User: A phenylalanine on a strand of ribosome maturation factor RimM lies under a cluster of side chains from a 66-residue minibinder. What does the interface around it look like?

Target: MTQEETFYIGYITKTKGLKGEVQLFFEYDEPGLLDLDVVFAAINGKMVPFFVSSYKLQNNNTGNFYFDDIDHIDKAQPLVKKKIYLPLTKMPDRSDEDFHYNDLKGFMVSDENKGELGEIIEVNEYPQQFVATVLYKGTEIMFPLNEDMIVEIDEEEETLLVDLPEGLLDIYLSN

Starting binder: SRRRERRRRIQLLVYGRLYELFAKEGWSEEELVAELERIAREEDVDYEAALEFIERMVERARRRQQ

Structure prediction before any mutation:
Amino acid sequence: MTQEETFYIGYITKTKGLKGEVQLFFEYDEPGLLDLDVVFAAINGKMVPFFVSSYKLQNNNTGNFYFDDIDHIDKAQPLVKKKIYLPLTKMPDRSDEDFHYNDLKGFMVSDENKGELGEIIEVNEYPQQFVATVLYKGTEIMFPLNEDMIVEIDEEEETLLVDLPEGLLDIYLSN
Amino acid sequence: SRRRERRRRIQLLVYGRLYELFAKEGWSEEELVAELERIAREEDVDYEAALEFIERMVERARRRQQ
Repeated sequence: MTQEETFYIGYITKTKGLKGEVQLFFEYDEPGLLDLDVVFAAINGKMVPFFVSSYKLQNNNTGNFYFDDIDHIDKAQPLVKKKIYLPLTKMPDRSDEDFHYNDLKGFMVSDENKGELGEIIEVNEYPQQFVATVLYKGTEIMFPLNEDMIVEIDEEEETLLVDLPEGLLDIYLSN
Repeated sequence: SRRRERRRRIQLLVYGRLYELFAKEGWSEEELVAELERIAREEDVDYEAALEFIERMVERARRRQQ
């Protein structure tokens, strides 16, 4: 099954007032992370750009928007019910807040110095950190998942490159 | 259709590329048009819509500089 490659963020629900303001309901769950300088509406089979002159996000997964050249309700009303998109290049980076380390279960881990360590068999969440477990040479090795340990994540290949402190492996292997 | 969906996807990626070059890398209008022409030789792009997008970005930026 072919996946959609468009980055859908929500749709226009209604106009507000007489000066062209519209309300957008976000179906993307972190609208504060989005770069909303320009957005694109699907109209008549085409992606039509709308430059944002100002906006304000609300507490109820909506935002109120003004667009360049949309300065009256007559110009805004046709946008009601239109779906709004961003290019995939504007999708928030993995380094953004709320990265979910739990998604790394099953990834193959390699260390820059020790080479292949094995598949992550478990990810455990603790109050201040996530901890991955891999089975290496018959021993379960645990290491924290954080920016200091992680060199590269490859989601397409499901691999994780780490740079573990030398002493960490020695602790587990010396038992 | 798959062809219409692919064309919309390509168009959106082209808009994203042109915006990035303009807003993040400071490309001139002339440079953006040249890039669009290069892309259009290889991809099924709505050239006139993309050219209008470039012109709107440049004009918008000029207005904001007062």

Expert: That residue is target Phe51, covered by Phe53, Arg56, Met57 and Arg60 of binder helix 3. Binder helix 1 lies across target Phe40, Met47 and Pro87, while target Asp37 and Asp68 form salt bridges with binder arginines. All structures and outcomes here are computed predictions, with no binding measurements behind them.

User: What does the binder edit E20D do?

Expert: Glu20, in helix 1, has no lasting contact with the target. With aspartate, predicted affinity rises sharply, and this becomes the best design so far. Asp20 forms a salt bridge with target Lys90, and binder Leu12 gains contacts with target Thr6 and Met47. The shorter side chain probably positions the charge better, though binder Lys24 also comes near that lysine.

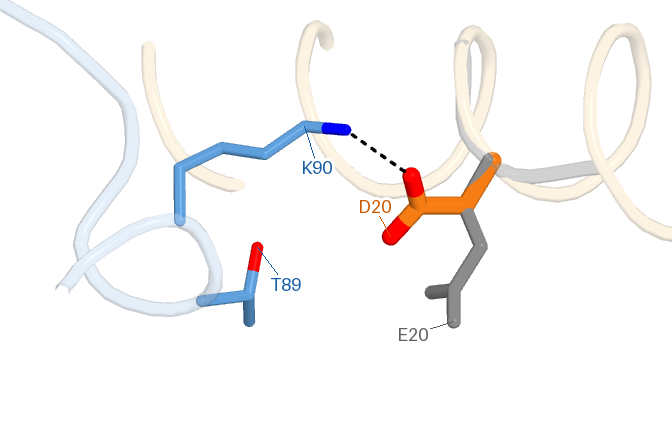
E20D beside target Thr89 and Lys90, with the old side chain gray, the new one orange and target residues blue. Only one of the repeated predictions is pictured each time, with dashes for its possible hydrogen bonds; some don't hold up in repeat predictions, and the text doesn't count them.

User: With Asp20 in place, what about M57I?

Expert: Met57, in helix 3, rests against target Phe51. The variant is strongly disfavored by the calculation. Ile57 still reaches that ring, but binder Leu12 loses target Thr6. A side chain branched near the backbone may fit less easily than flexible methionine.

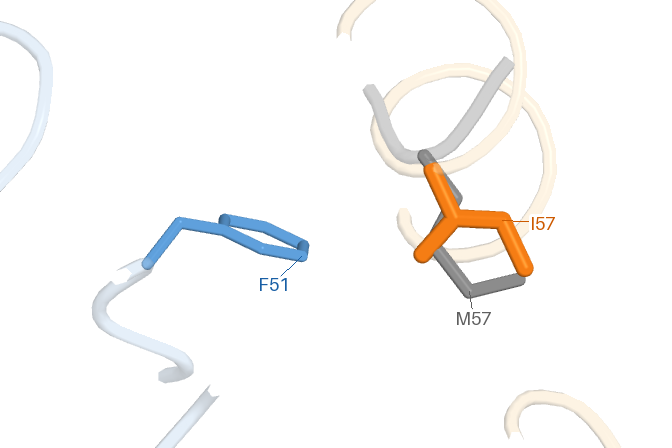
M57I beside target Phe51.

User: And M57W?

Expert: This puts a large ring where methionine meets target Phe51. The modelled interface deteriorates badly, and the binder has no reliable placement. Tryptophan may be too bulky here, so Met57 stays.

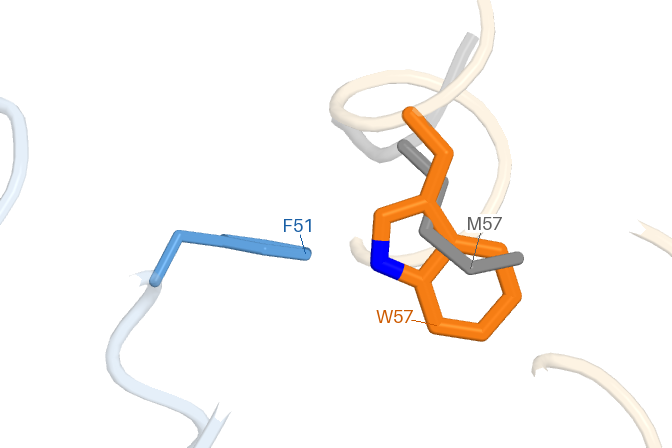
M57W overlaid on the earlier design's pose, with target Phe51.

User: What happens with G16W?

Expert: Gly16, in helix 1, only grazes target Pro87. Predicted affinity falls steeply, and no dependable binding arrangement emerges. Glycine probably lets the helix approach the target more closely than tryptophan allows.

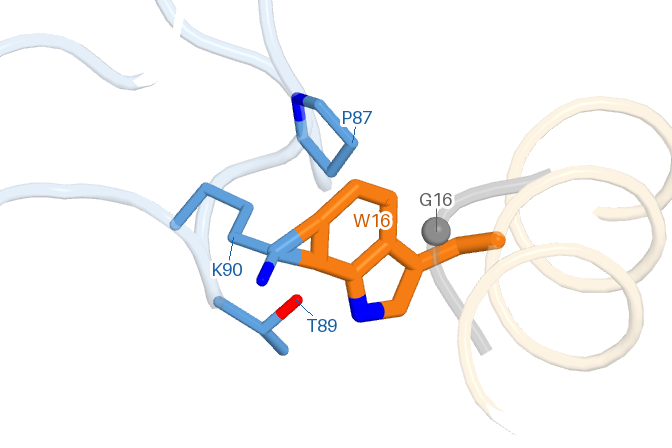
G16W with target Pro87, Thr89 and Lys90.

User: How does E5K+K24T+D46W fare?

Expert: In helix 1, Glu5 has no stable partner and Lys24 sits near the like-charged target Lys90; Asp46, in a binder loop, forms a salt bridge with target Lys46. The calculation heavily disfavors the combination and leaves its docking uncertain. Losing the salt bridge may contribute, but the edits' effects cannot be separated.

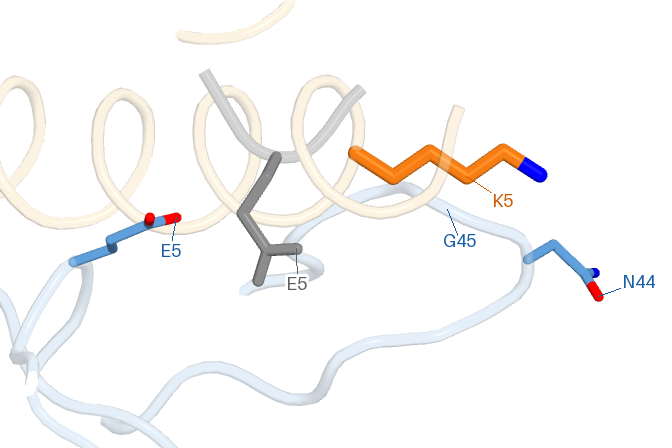
E5K superimposed on the earlier design's pose, with target Glu5, Asn44 and Gly45.

User: What about R8M?

Expert: Arg8, in helix 1, lies against target Gly45 and Met47. Predicted affinity rises greatly, and Met8 joins Asp20 in the best design so far. It keeps those contacts and adds target Ala42 and Lys46, although binder Arg56 loses its hydrogen bond to the backbone of target Pro49. An uncharged, flexible chain probably suits this largely nonpolar patch next to a lysine.

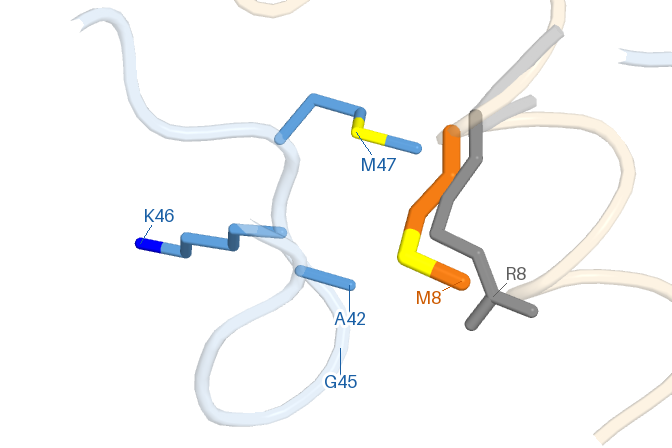
R8M with target Ala42, Gly45, Lys46 and Met47.

User: What does Y15H do to that design?

Expert: Tyr15, in helix 1, covers target Phe40, Met47 and Pro49. The modelled interface deteriorates severely, with no trustworthy position for the binder. Histidine is smaller and more polar, and likely covers these hydrophobic residues poorly.

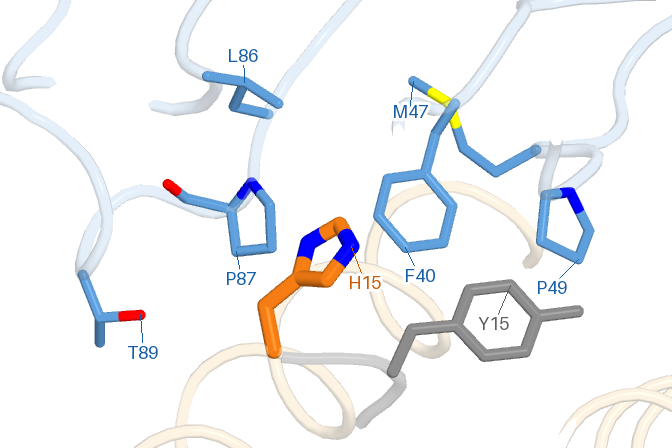
Y15H laid onto the earlier design's pose, with target residues including Phe40, Met47 and Pro49.

User: And M8S?

Expert: Met8 spans target Ala42, Gly45, Lys46 and Met47. With serine, predicted affinity falls. Ser8 reaches only Met47; binder Leu12 also loses target Leu86 and Pro87, and binder Tyr15 loses target Pro49. Serine seems too short to fill the patch.

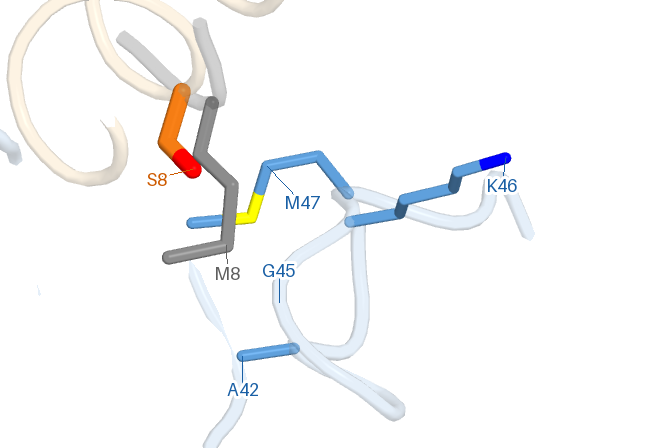
M8S with target Ala42, Gly45, Lys46 and Met47.

User: How does Y15M compare?

Expert: It replaces the ring lying on target Phe40, Met47 and Pro49. The variant is disfavored by the calculation. Met15 retains only Phe40, which suggests that a narrow chain cannot span the same surface.

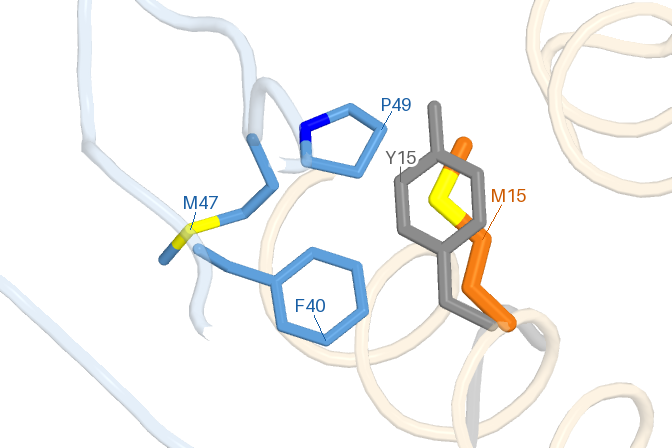
Y15M with target Phe40, Met47 and Pro49.

User: What about L12V?

Expert: Leu12, in helix 1, nestles among target Thr6, Phe40, Met47, Leu86 and Pro87. Predicted affinity falls sharply. Val12 misses Leu86, binder Tyr15 loses target Met47, and binder Phe53 loses target Phe40. New contacts from binder Leu13 to target Glu5 and from binder Arg64 to the backbone of target Val52 do not compensate. The shorter side chain probably loosens the central packing.

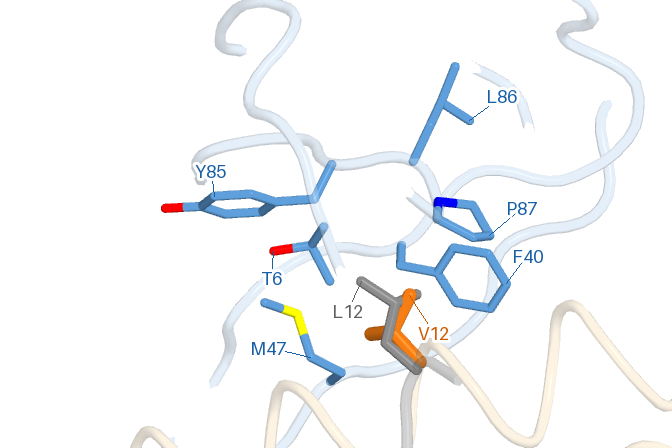
L12V among target Thr6, Phe40, Met47, Tyr85, Leu86 and Pro87.

User: What happens with M8H?

Expert: Met8 lies along target Ala42 and Gly45 through Met47. The modelled interface deteriorates. His8 touches Gly45 and Met47 and hydrogen-bonds to the Gly45 backbone, but gives up Ala42 and Lys46. Polar contacts appear elsewhere, while binder Leu12 loses target Leu86 and binder Tyr19 loses target Lys90. Packing appears to matter more here than added polar bonds.

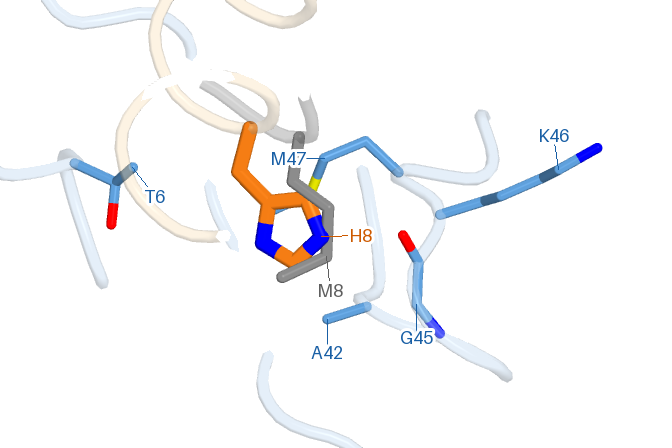
M8H with target Thr6, Ala42, Gly45, Lys46 and Met47.

User: How does R4E+E37K+E55R fare?

Expert: Arg4, in helix 1, touches target Gly45; Glu37 in helix 2 and Glu55 in helix 3 make no persistent target contact. The combination is favored by the calculation, and all three edits enter the best design so far. Binder Glu4 still touches Gly45, and binder Lys37 and Arg55 find no regular target partner. The contacts do not explain the gain, and no single edit can be credited.

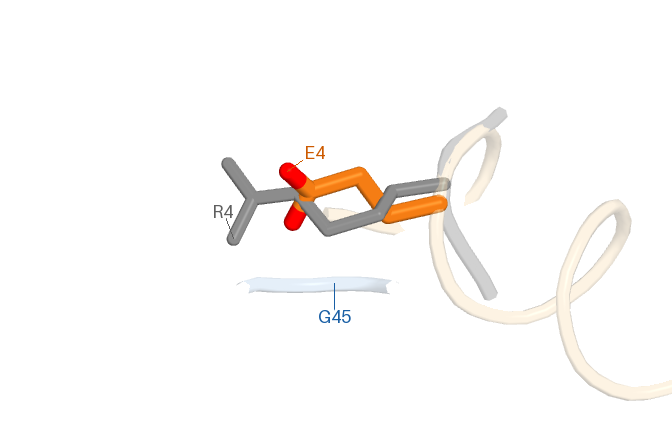
R4E beside target Gly45.

User: From there, what does D46N do?

Expert: In this design, the binder's loop residue Asp46 only brushes target Lys46. Predicted affinity falls a long way. Asn46 has no consistent target contact. Lost charge attraction may contribute, but so faint a contact hardly explains the size of the drop.

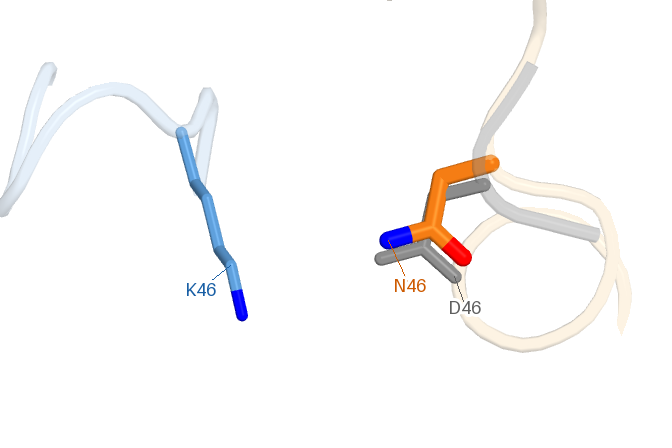
D46N with target Lys46.

User: What about L12Y?

Expert: Leu12 sits against target Thr6, Phe40, Met47, Leu86 and Pro87. With tyrosine, the modelled interface deteriorates greatly. The binder docks differently, with Tyr12 meeting target Ile43, Val48 and Phe50 instead. The larger ring probably cannot fit the space that leucine fills.

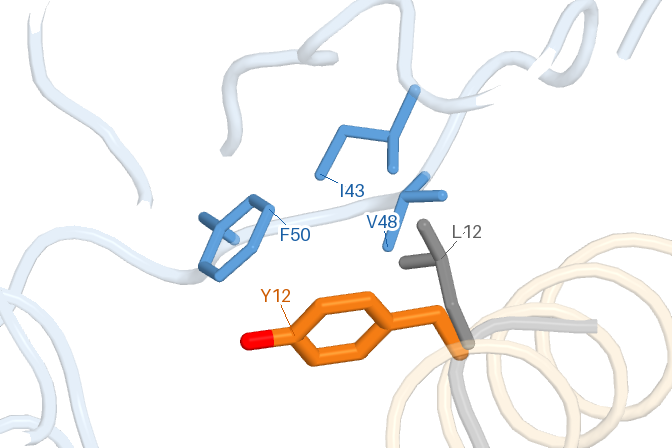
L12Y with target Ile43, Val48 and Phe50, the old binder laid onto the new pose.

User: And Y15F?

Expert: This removes the hydroxyl from the ring covering target Phe40, Met47 and Pro49. The calculation disfavors it. Phe15 touches the same residues, so the hydroxyl seems to help in a way the contacts do not reveal.

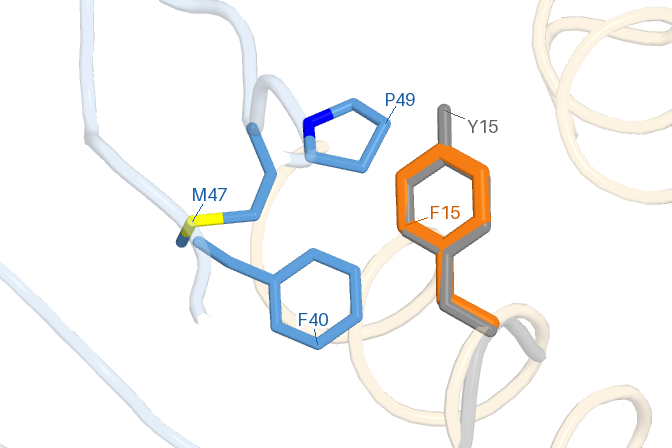
Y15F with target Phe40, Met47 and Pro49.

User: What does M8E do?

Expert: In the best design so far, Met8 touches target Gly45, Lys46 and Met47. Predicted affinity falls steeply. Glu8 keeps those neighbors, while binder Tyr15 gains a hydrogen bond to the backbone of target Met47 and binder Arg56 a salt bridge with target Asp69. The contacts alone do not explain the loss. Glu8 forms no salt bridge with Lys46, so partly burying its charge may be costly.

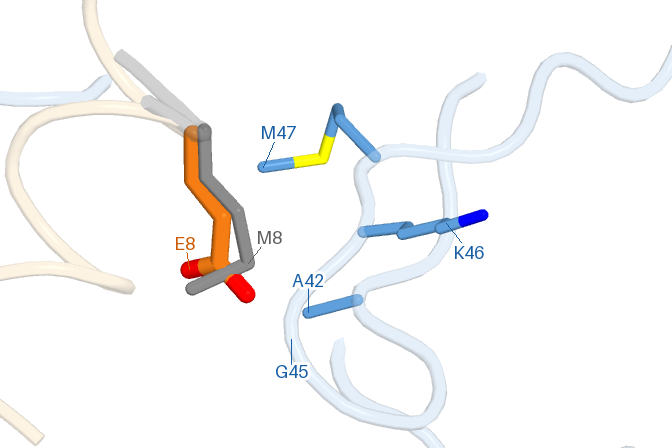
M8E with target Ala42, Gly45, Lys46 and Met47.

User: How does R56V fare?

Expert: Arg56, in helix 3, leans on target Phe51. Valine is heavily disfavored by the calculation, and the binder's position becomes uncertain. It may be too short to cover the ring, and it generally suits helices less well than arginine.

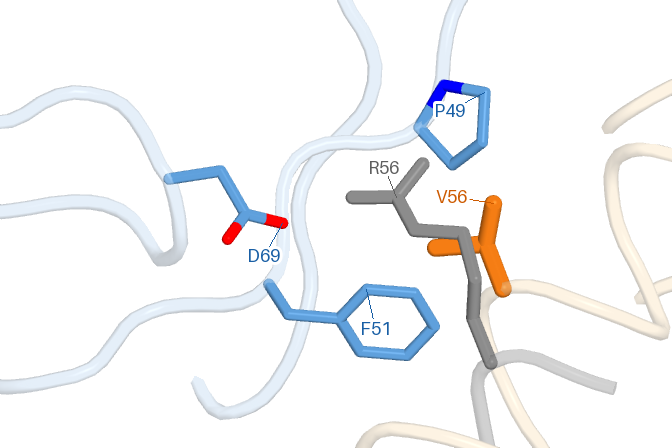
R56V overlaid on the earlier design's pose, with target Pro49, Phe51 and Asp69.

User: What happens with L12S?

Expert: Leu12 occupies the space between target Thr6, Phe40, Met47, Leu86 and Pro87. The modelled interface deteriorates severely, and no convincing complex emerges. Small, polar serine probably leaves this hydrophobic hollow unfilled.

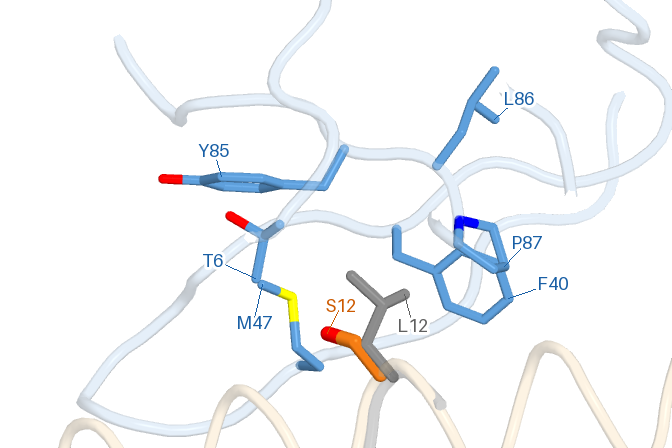
L12S superimposed on the earlier design's pose, with target Thr6, Phe40, Met47, Tyr85, Leu86 and Pro87.

User: Which design comes out best overall?

Expert: The variant carrying R4E+R8M+E20D+E37K+E55R. Its predicted affinity is far above that of the start, and its interface is modelled with confidence.

Final binder: SRREERRMRIQLLVYGRLYDLFAKEGWSEEELVAELKRIAREEDVDYEAALEFIRRMVERARRRQQ

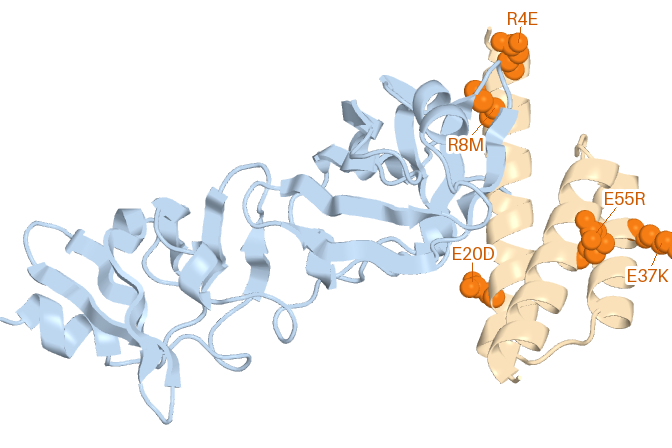
The whole final complex, with the target pale blue, the binder pale orange and side chains that differ from the start as orange spheres.

User: What does this target want from a binder?

Expert: The predictions favor a closely fitted hydrophobic center with charged partners around its edge. On binder helix 1, that means flexible, nonpolar Met8 along target Gly45 through Met47, medium-sized Leu12 between target Phe40 and Pro87, and Tyr15, hydroxyl included, across target Phe40, Met47 and Pro49. On helix 3, Phe53 and the long chains of Arg56 and Met57 cover target Phe51.

At the edge, the calculation prefers the short acid Asp20, which pairs with target Lys90 and hydrogen-bonds to target Thr89, and it favors keeping binder Asp46. Binder Tyr19, Arg60 and Arg64 engage target Asp37, with Arg60 also reaching target Asp68, although no variant tests these residues or Phe53.

The predictions argue against tryptophan at binder positions 16 and 57, branching near the backbone at 12, 56 and 57, polar or charged side chains at 8, and side chains smaller or much larger than leucine at 12.